# Antibody substitutions against a Leucobacter helix-turn-helix protein

The target is a helix-turn-helix protein from Leucobacter: MLLVRQEIGDVLRDFRLQKGRTLRQVAGDASVALGYLSEVERGQKEASSEILAAVADALDTPLSVILGEVSERLAIVEGLSLPMPSRVPDTVPVELVSGYGSELVTR

The starting antibody Fv, with each chain numbered sequentially: VH: EVQLVESGGGLVQPGGSLRLSCAASGYDITYYAMNWVRQAPGKGLEWMGWILASDDSAIYADSVKGRFTFSLDTSKSTAYLQMNSLRAEDTAVYYCARRLISLRSPYWGQGTLVTVSS VL: DIQMTQSPSSLSASVGDRVTITCKASQNIDDELAWYQQKPGKAPKALIYSASRLASGVPYRFSGSGSGTDFTLTISSLQPEDFATYYCQQLDINTSTFGQGTKVEIK

Backbone model:
């Protein structure tokens, strides 16, 4: 999925930058080619599960934390985790539905 | 769901001390940097620094270095801001924020007001 | 340390106007710049990251451009809900700096 690999790439880049690491440092520690990791971060390549695990280790971050962040970002795009704090079992606030609908229409 | 709630703000005299808390829920605070940002009344945002538990590292802005200390208690999922030698110019709303550079879904607390006056 | 200079410090505009806010960095920061919106009494809300990428849930009338030292936030057609103060933030590995803010007032 293009959307999924873009989110994975963004998350890996964000954790790398949070740690103050260069792309070269992480690629070296994960034993992956610098250009390959660059393409993964930009969402141009799908990383295998083995590569994701190696990069997570290089970032001293559990893969479950990395994938959890990816999942959280996808949920927002999918409309599952919204800025409204309320759990409303029977209805969705009209304001929330209209906001997404209007935004998409005005694009 | 990720939530951040600041508490511990209030009125304090110049030279005094205060400890702010930032209770985090919905994620493991070990692996995300916790940022502190303040905003004086009618002024802009001022980044104060950040702390990251997994690296045992903290970075402080020059304006607060030496007077303020960040800490974490990961077992309570809580970040702390210890403020010492407070001055009138430290009067502000203090926010904690979970930082990742992409900021597509940043989480900010609601803020807690600290007023430093005689 | 990197200085971020926003202009203008304030502006007045009518609903439907195109609004442009600029941010200048004292040195090259590539694309590592974010834009925020803050309404009175509220925490800041992210609008743009990586200079030009729209944050999730942000209307498409918001756009960012620039790289290096000169950056622009554009609101293509100002809406009543866009009354707010806007900040740029430089996102460096070791330090971070906000611009001084631009207050947008509805005429």
């Amino acid at each position: 999925m293009l959307l999924v690999r873009q989110e994975i790439g963004d998350v890996l880049r964000d954790f790398r930058l949070q740690k103050g690491r260069t792309l070269r440092q992480v690629a070296g520690d994960a034993s992956v080619a610098l250009g390959y990791l660059s393409e993964v971060e930009r969402g141009q390549k799908e990383a295998s599960s083995e590569i994701l695990a190696a990069v997570a280790d290089a970032l001293d971050t559990p893969l479950s934390v990395i994938l959890g962040e990816v999942s959280e970002r996808l949920a927002i795009v999918e409309g599952l985790s919204l800025p409204m704090p309320s759990r409303v079992p029977d209805t969705v606030p009209v304001e929330l539905v209209s906001g997404y609908g209007s935004e998409l229409v005005t694009r | 769901e990720v939530q951040l709630v600041e508490s511990g703000g209030g009125l304090v005299q110049p030279g005094g001390s205060l400890r702010l808390s930032c209770a985090a829920s919905g994620y493991d605070i070990t692996y995300y940097a916790m940022n502190w940002v303040r905003q004086a009344p009618g002024k802009g945002l001022e980044w104060m620094g950040w702390i990251l538990a997994s690296d045992d590292s903290a970075i402080y802005a020059d304006s607060v270095k030496g007077r303020f200390t960040f800490s974490l208690d990961t077992s309570k999922s809580t970040a702390y801001l210890q403020m010492n030698s407070l001055r009138a110019e430290d009067t502000a709303v203090y926010y904690c924020a979970r930082r990742l550079i992409s900021l597509r879904s940043p989480y900010w607390g609601q803020g807690t007001l600290v007023t430093v006056s005689s | 340390d990197i200085q971020m200079t926003q202009s203008p410090s304030s502006l007045s505009a009518s609903v439907g106007d195109r609004v442009t806010i600029t941010c200048k960095a004292s040195q090259n920061i590539d694309d590592e710049l974010a834009w925020y919106q803050q309404k009175p009494g509220k925490a800041p809300k992210a609008l743009i990251y990586s200079a030009s990428r729209l944050a999730s849930g942000v209307p498409y009338r918001f756009s960012g451009s620039g790289s290096g030292t000169d950056f622009t936030l554009t609101i293509s057609s100002l809406q009543p809900e866009d009354f707010a103060t806007y900040y740029c933030q430089q996102l460096d590995i070791n330090t971070s700096t906000f611009g001084q803010g631009t207050k947008v007032e509805i005429k």

Every structure and binding outcome described here is computed, not measured.

## Step 1: VH Ser54→Asn + Ile101→Tyr + Arg104→Lys

VH Ser54 hydrogen-bonds to target Lys19, VH Ile101 grazes target Asp14 and Leu17, and VH Arg104 forms salt bridges with target Glu7 and Asp10. Does this variant enhance binding?

Yes, predicted binding improves, making it the running best. In a shifted pose, VH Asn54 adds a hydrogen bond to the target's Asp60 backbone, and VH Tyr101 rests against Leu17. VH Lys104 keeps only the Asp10 bridge and approaches the target's like-charged Arg73. The added bond and packing may outweigh that repulsion.

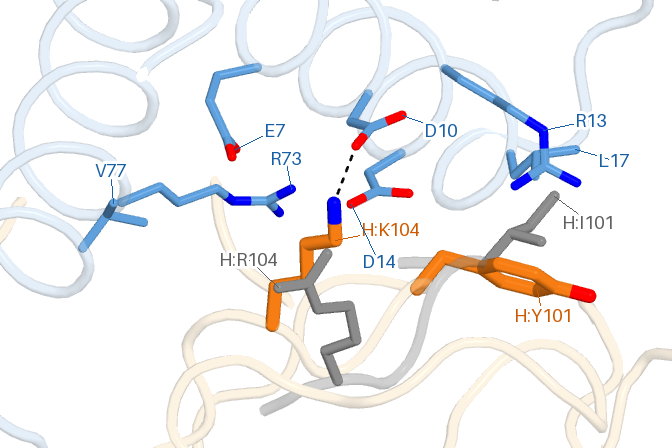
VH Arg104→Lys and Ile101→Tyr near target Asp10, Leu17 and Arg73, with old side chains gray, new ones orange and target residues blue. Here and below, any dashes link polar atoms that lie close in one sampled model; the text follows the consensus of the predictions, so the two can differ.

## Step 2: VH Tyr32→Trp + Ser105→Asn + Tyr107→Phe

VH Tyr32 and Ser105 hydrogen-bond to target Glu69, and VH Tyr107 to Glu72. True or false: relative to the running best, these substitutions would favor binding.

False; predicted binding is far weaker, and the complex cannot be modelled reliably. Removing the hydroxyls that serve these carboxylates is a plausible cause.

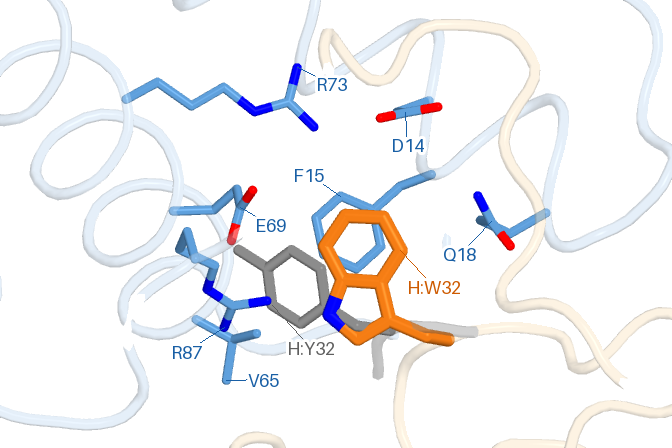
VH Tyr32→Trp near target Phe15 and Glu69.

## Step 3: VH Ala33→Leu + Pro106→Gln + VL Ile93→Tyr

VH Ala33 meets target Gln18 through packing and a backbone hydrogen bond. VH Pro106 has no stable contact, and VL Ile93 brushes target Leu17 and Gly20. Suppose these substitutions were introduced: what would happen to binding?

It is predicted to improve, so all three carry forward. As the pose shifts, VH Leu33 and Tyr101 both lie against target Gln18, although the backbone bond disappears. Neither VH Gln106 nor VL Tyr93 makes lasting contact, and the contacts do not clearly explain the gain.

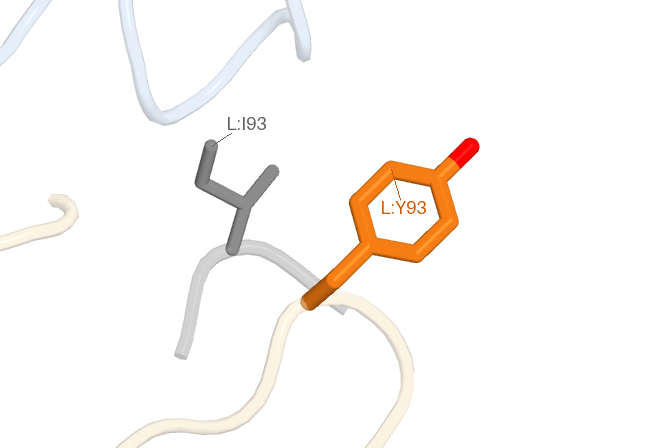
VL Ile93→Tyr, with the old binder superimposed on the new pose.

## Step 4: VH Leu33→Thr + Leu100→Tyr + VL Arg53→Asn

VH Leu33 touches target Gln18, VH Leu100 nestles among target Asp14, Phe15 and Glu69, and VL Arg53 pairs with target Asp10. Does this combination improve or worsen binding?

It greatly worsens predicted binding. VH Thr33 still touches Gln18, but VH Tyr100 and VL Asn53 disengage. Tyrosine may fit poorly in leucine's place, and neutral asparagine cannot form a salt bridge.

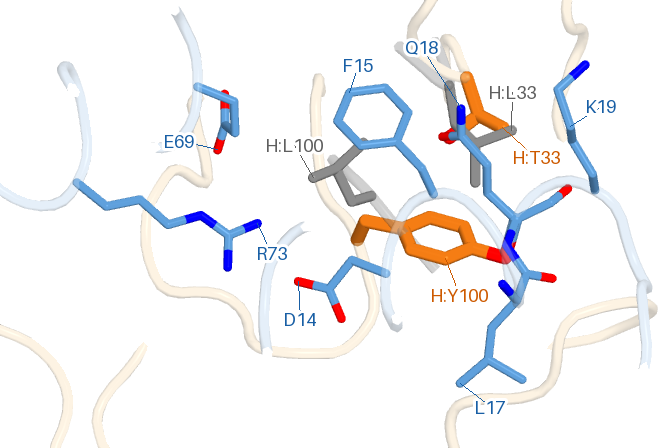
VH Leu100→Tyr and Leu33→Thr near target Phe15 and Gln18.

## Step 5: VH Tyr31→His + Tyr107→Leu + VL Ser56→Gln

VH Tyr31 covers target Thr61, Pro62 and Val65, VH Tyr107 bonds to target Glu72, and VL Ser56 touches target Ile76. Does this variant enhance binding?

No, modelled binding falls sharply, with no dependable pose. The smaller, more polar histidine may cover its patch poorly, and leucine cannot hydrogen-bond to the glutamate.

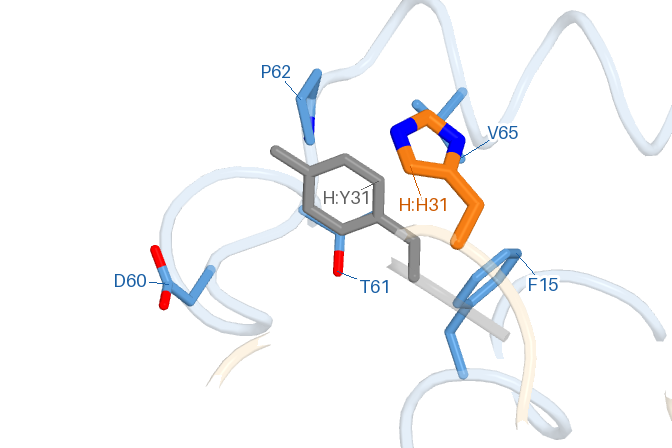
VH Tyr31→His, overlaid on the earlier pose near target Pro62 and Val65.

## Step 6: VH Leu52→Ile + Leu100→Ser + Ser102→Ile

VH Leu52 leans on target Gln18, VH Leu100 sits against target Phe15, and VH Ser102 hydrogen-bonds to target Asp14. True or false: these substitutions would favor binding.

False; they strongly disfavor predicted binding and leave the pose uncertain. Serine probably cannot replace leucine's nonpolar bulk, though either isoleucine could also contribute.

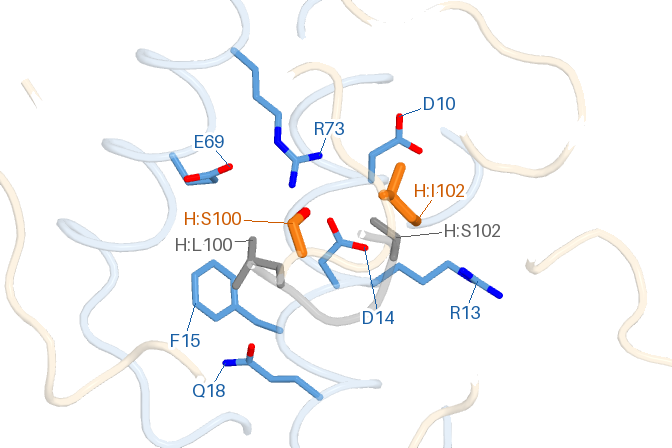
VH Leu100→Ser and Ser102→Ile, overlaid on the earlier pose near target Asp14 and Phe15.

## Step 7: VH Tyr32→Gln + Asn54→Tyr + Tyr101→Ile

VH Tyr32 bonds to target Glu69, and VH Asn54 to target Lys19 and Asp60. VH Tyr101 covers target Leu17 and Gln18. What would happen to binding if all three were replaced?

It is predicted to weaken severely, and no trustworthy pose emerges. Losing two contacting rings while crowding a polar site could explain this.

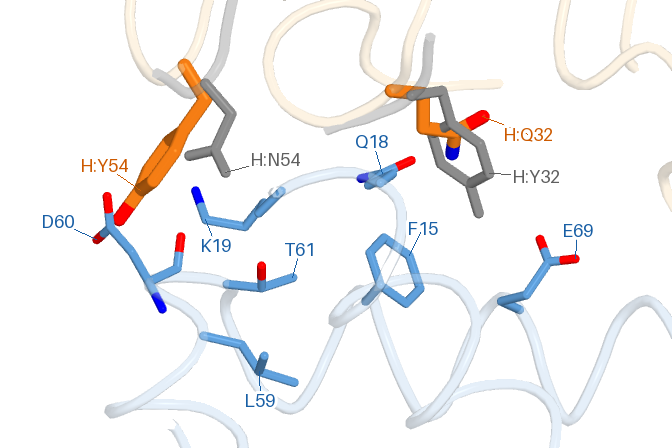
VH Asn54→Tyr and Tyr32→Gln, overlaid on the earlier pose near target Asp60 and Glu69.

## Step 8: VH Tyr31→His + Arg98→Tyr + VL Glu32→Thr

VH Tyr31 covers the patch around target Pro62. VH Arg98 forms salt bridges with target Glu69 and Glu72, and VL Glu32 with target Arg13. Do these substitutions improve or worsen binding?

They worsen computed binding greatly, and the antibody cannot be placed with confidence. Removing complementary charges is a likely contributor, as is the histidine shared with step 5.

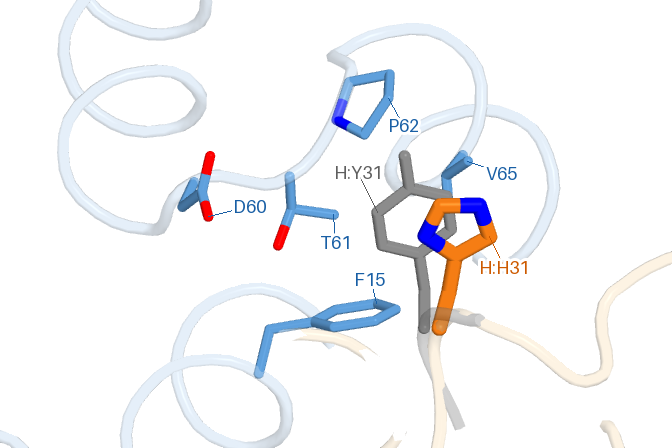
VH Tyr31→His, overlaid on the earlier pose near target Thr61 and Pro62.

## Step 9: VH Tyr32→Arg + Tyr101→Thr + VL Arg53→Ser

VH Tyr32 engages target Glu69, VH Tyr101 covers target Leu17 and Gln18, and VL Arg53 pairs with target Asp10. Does this variant enhance binding?

No, predicted binding drops steeply, without a reliable pose. Arginine might suit the glutamate in principle, but apparently cannot offset losing two rings and a salt bridge.

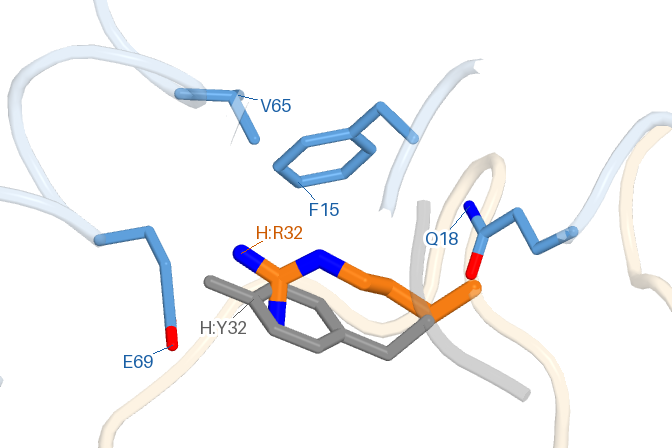
VH Tyr32→Arg, overlaid on the earlier pose near target Phe15 and Glu69.

## Step 10: VH Arg99→Gly + Ser102→Gly + VL Thr95→Gly

VH Arg99 grazes target Gln18, VH Ser102 bonds to target Asp14, and VL Thr95 has no lasting contact. True or false: relative to the running best from step 3, these glycines would favor binding.

True; predicted binding improves, and this becomes the running best. The serine's bond is lost, but in the shifted pose VH Lys104 leaves target Arg73 and pairs with Asp14, while VH Tyr101 gains a backbone hydrogen bond to target Gln18. Glycine's flexibility may let the loop settle better, though no single substitution can be credited.

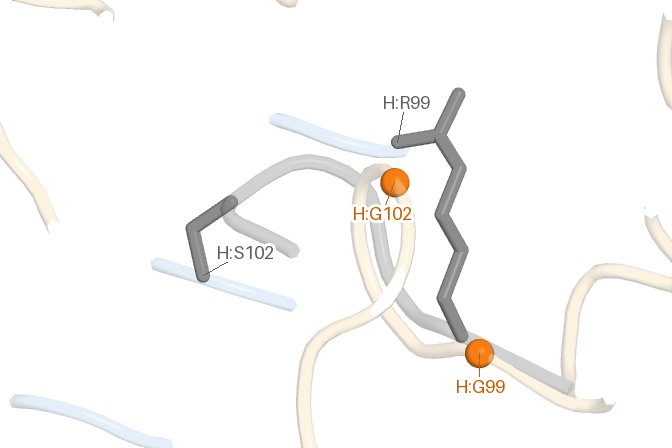
VH Ser102→Gly and Arg99→Gly, with the old binder superimposed on the new pose.

## Step 11: VH Asn54→His + Tyr101→Pro + VL Tyr93→Ile

VH Asn54 bonds to target Lys19 and Asp60, and VH Tyr101 spans target Asp14, Leu17 and Gln18. VL Tyr93 now lies along target Gln18, Lys19 and Gly20. Suppose these substitutions were made: how would binding respond?

It is expected to weaken greatly. In a different pose, VH His54 engages Asp60 but loses Lys19, and VL Ile93 retains only Gln18. VH Pro101 still packs, but loses the backbone bond to Gln18, perhaps because proline constrains the loop and lacks an amide hydrogen.

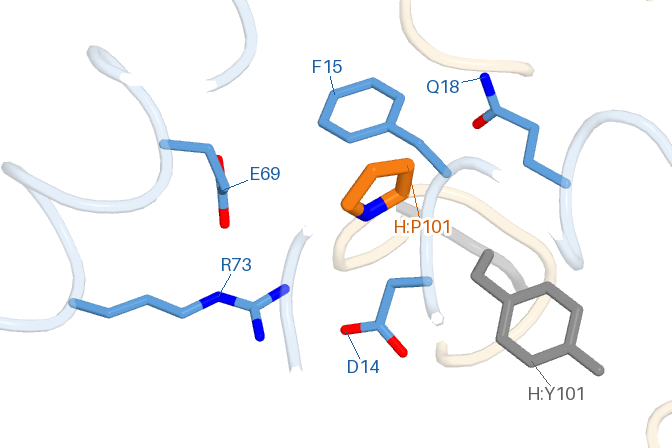
VH Tyr101→Pro near target Asp14, Phe15 and Gln18, with the old binder superimposed.

## Step 12: VH Thr30→Val + Gln106→Ser + VL Arg53→Tyr

Of these residues, only VL Arg53 holds the target steadily, through Asp10. Does this combination improve or worsen binding?

It worsens predicted binding. The pose changes and none of the new residues makes stable contact, suggesting that the lost salt bridge matters.

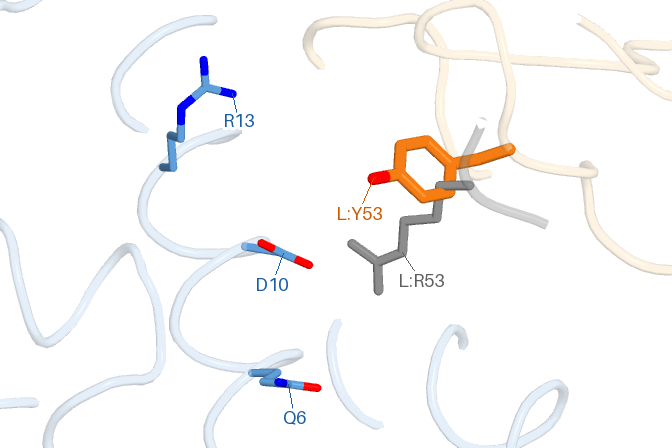
VL Arg53→Tyr near target Asp10 and Arg13.

## Step 13: VH Tyr107→Ile + VL Ser56→Phe + Tyr93→Glu

VH Tyr107 now only skims target Glu72, VL Ser56 touches target Ile76, and VL Tyr93 covers target Gln18 through Gly20. Does this variant enhance binding?

No, it reduces modelled binding. In a different pose, VL Phe56 reaches target Ile76, Val77 and Leu82, but VH Ile107 and VL Glu93 hold nothing steadily. The added hydrophobic contact seemingly fails to repay the loss of the tyrosines.

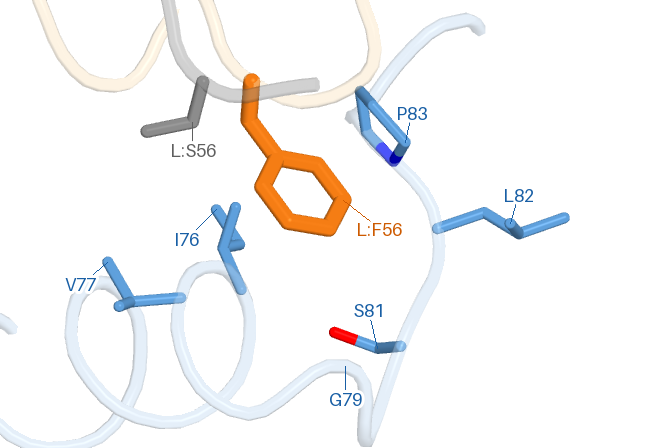
VL Ser56→Phe near target Ile76, Val77 and Leu82, with the old binder superimposed.

## Step 14: VH Asn54→Gln + Gln106→Asp + VL Tyr93→Ile

VH Asn54 bonds to target Lys19 and Asp60, VH Gln106 has no steady partner, and VL Tyr93 covers target Gln18 through Gly20. True or false: these substitutions would favor binding.

False; predicted binding is about the same, so the running best stands. In a changed pose, VH Gln54 bonds to target Thr61 and the backbone of Leu59 and Asp60, while VL Ile93 merely grazes target Leu17. New hydrogen bonds may balance lost packing.

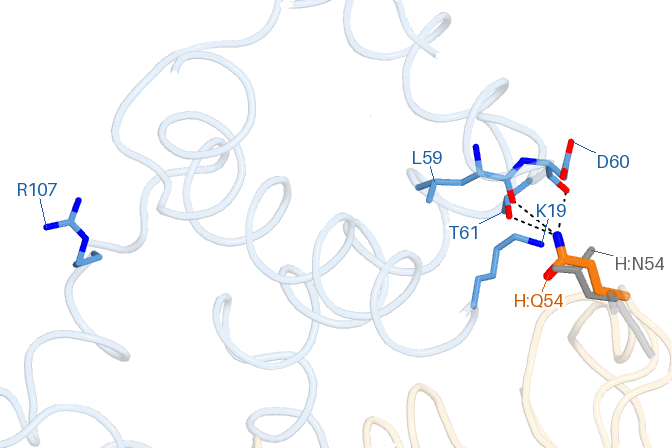
VH Asn54→Gln near target Leu59, Asp60 and Thr61.

## Step 15: VH Asn54→Gln + Gly102→Ser + VL Tyr93→Ile

VH Asn54 and VL Tyr93 both reach target Lys19, whereas VH Gly102 has no stable contact. What would happen to binding with these substitutions?

It is predicted to weaken sharply. VH Gln54 keeps asparagine's bonds, and VH Ser102 regains target Asp14. However, VH Lys104 returns beside target Arg73, and VH Tyr101 loses its backbone bond to target Gln18. Comparison with step 14 implicates the serine, although VH position 106 also differs.

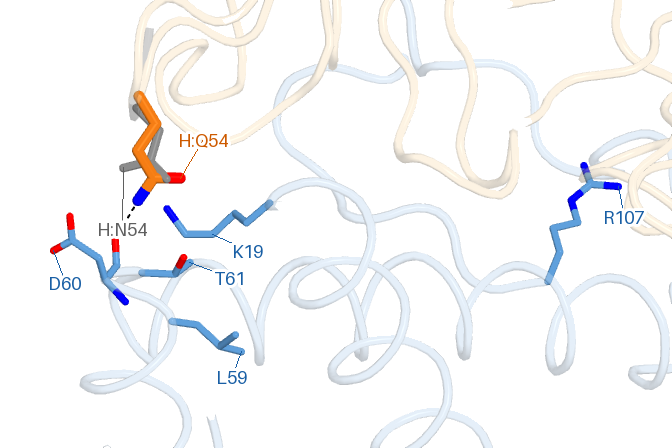
VH Asn54→Gln near target Lys19 and Asp60.

## Step 16: VH Asp28→Glu + Tyr31→Trp + Leu100→Arg

VH Asp28 has no steady partner, VH Tyr31 covers the target's Pro62 patch, and VH Leu100 sits among target Asp14, Phe15 and Glu69. Do these substitutions improve or worsen binding?

They worsen computed binding. VH Trp31 preserves tyrosine's contacts in a different pose, but VH Arg100 moves onto target Leu17 and Gln18, near the like-charged Arg13. Repulsion and the vacated leucine site are plausible causes.

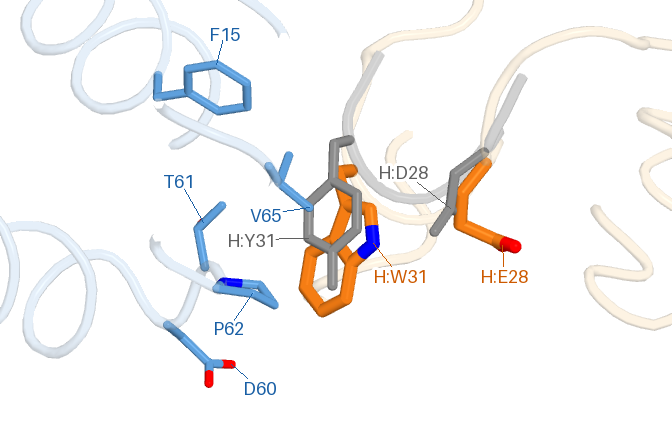
VH Tyr31→Trp and Asp28→Glu with target Pro62 and Val65, the old binder superimposed.

## Step 17: VH Gly26→Gln + Ala53→Gln + Leu100→Ser

Here only VH Leu100 makes stable contact, with target Asp14, Phe15 and Glu69. Does this variant enhance binding?

No, predicted binding is much weaker. The pose changes, neither glutamine engages, and VH Ser100 only brushes Glu69. As in step 6, serine seems too small and polar for this site.

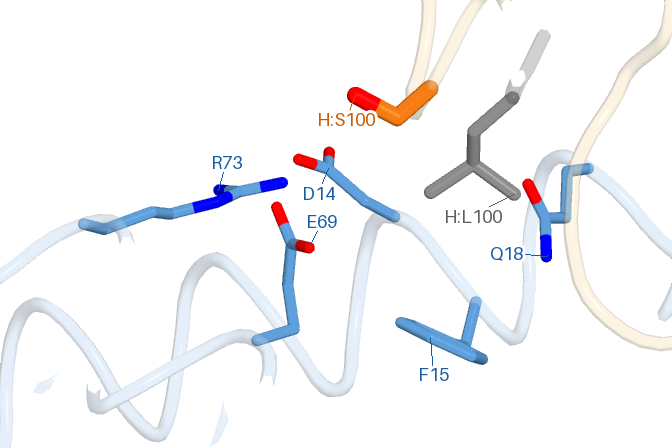
VH Leu100→Ser near target Asp14, Phe15 and Glu69.

## Step 18: VH Asp28→Arg + Ala53→Glu + Tyr101→Leu

VH Asp28 and Ala53 lack steady contacts, while VH Tyr101 spans target Asp14, Leu17 and Gln18. True or false: these substitutions would favor binding.

False; they strongly disfavor modelled binding. VH Arg28 grazes target Ser64 and Val65, and VH Leu101 keeps only its packing against Gln18. Despite gains elsewhere, VH Leu100 slips off target Asp14 and Phe15, so the tyrosine may help seat its neighbor.

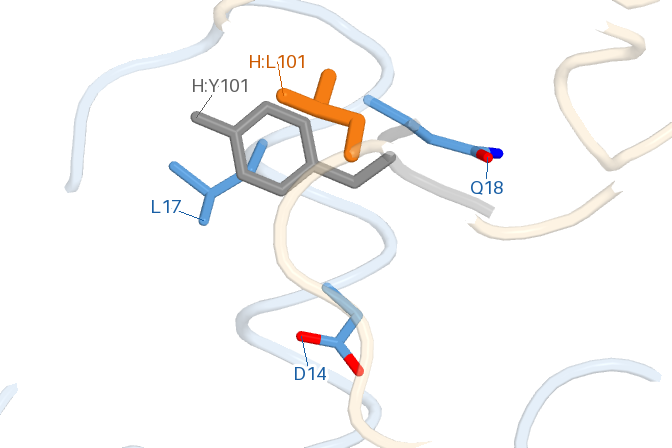
VH Tyr101→Leu near target Asp14, Leu17 and Gln18.

## What this target wants from a binder

The overall best design comes from step 10 and combines the substitutions of steps 1, 3 and 10. Its interface is confidently modelled, and it is predicted to bind far better than the start.

Its sequence: VH: EVQLVESGGGLVQPGGSLRLSCAASGYDITYYLMNWVRQAPGKGLEWMGWILANDDSAIYADSVKGRFTFSLDTSKSTAYLQMNSLRAEDTAVYYCARGLYGLKSQYWGQGTLVTVSS VL: DIQMTQSPSSLSASVGDRVTITCKASQNIDDELAWYQQKPGKAPKALIYSASRLASGVPYRFSGSGSGTDFTLTISSLQPEDFATYYCQQLDYNGSTFGQGTKVEIK

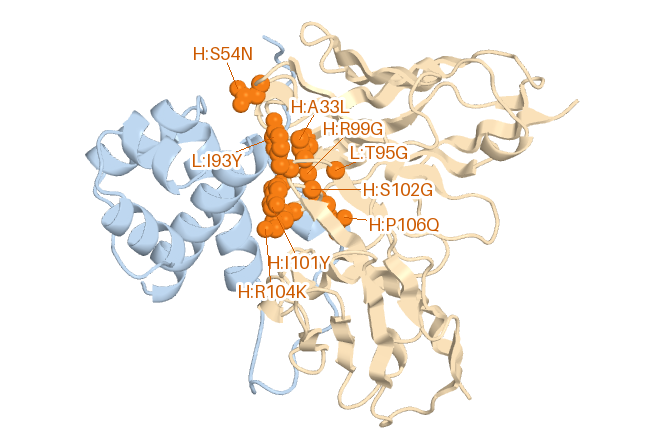
The final complex, with the target pale blue, the binder pale orange and side chains that differ from the start as orange spheres.

The predictions favor surrounding target Gln18 with leucines and aromatic rings: VH Leu33, Leu52 and Tyr101, plus the more replaceable VL Tyr93. They also favor leucine at VH 100 against target Phe15, and a large aromatic at VH 31 over target Thr61, Pro62 and Val65.

The target's acids call for positive charges and hydroxyls. VH Arg98 serves Glu69 and Glu72, VH Tyr32 and Ser105 bond to Glu69, VH Lys104 pairs with Asp14, and VL Arg53 with Asp10. An amide at VH 54 suits the target backbone around Asp60, and glycine at VH 102 appears to help position the loop.

The predictions disfavor variants that replace VH Leu100 or Tyr101, put histidine at VH 31, or remove the charge at VH 98 or VL 53. Because the substitutions come in groups, each preference for a single position remains an inference.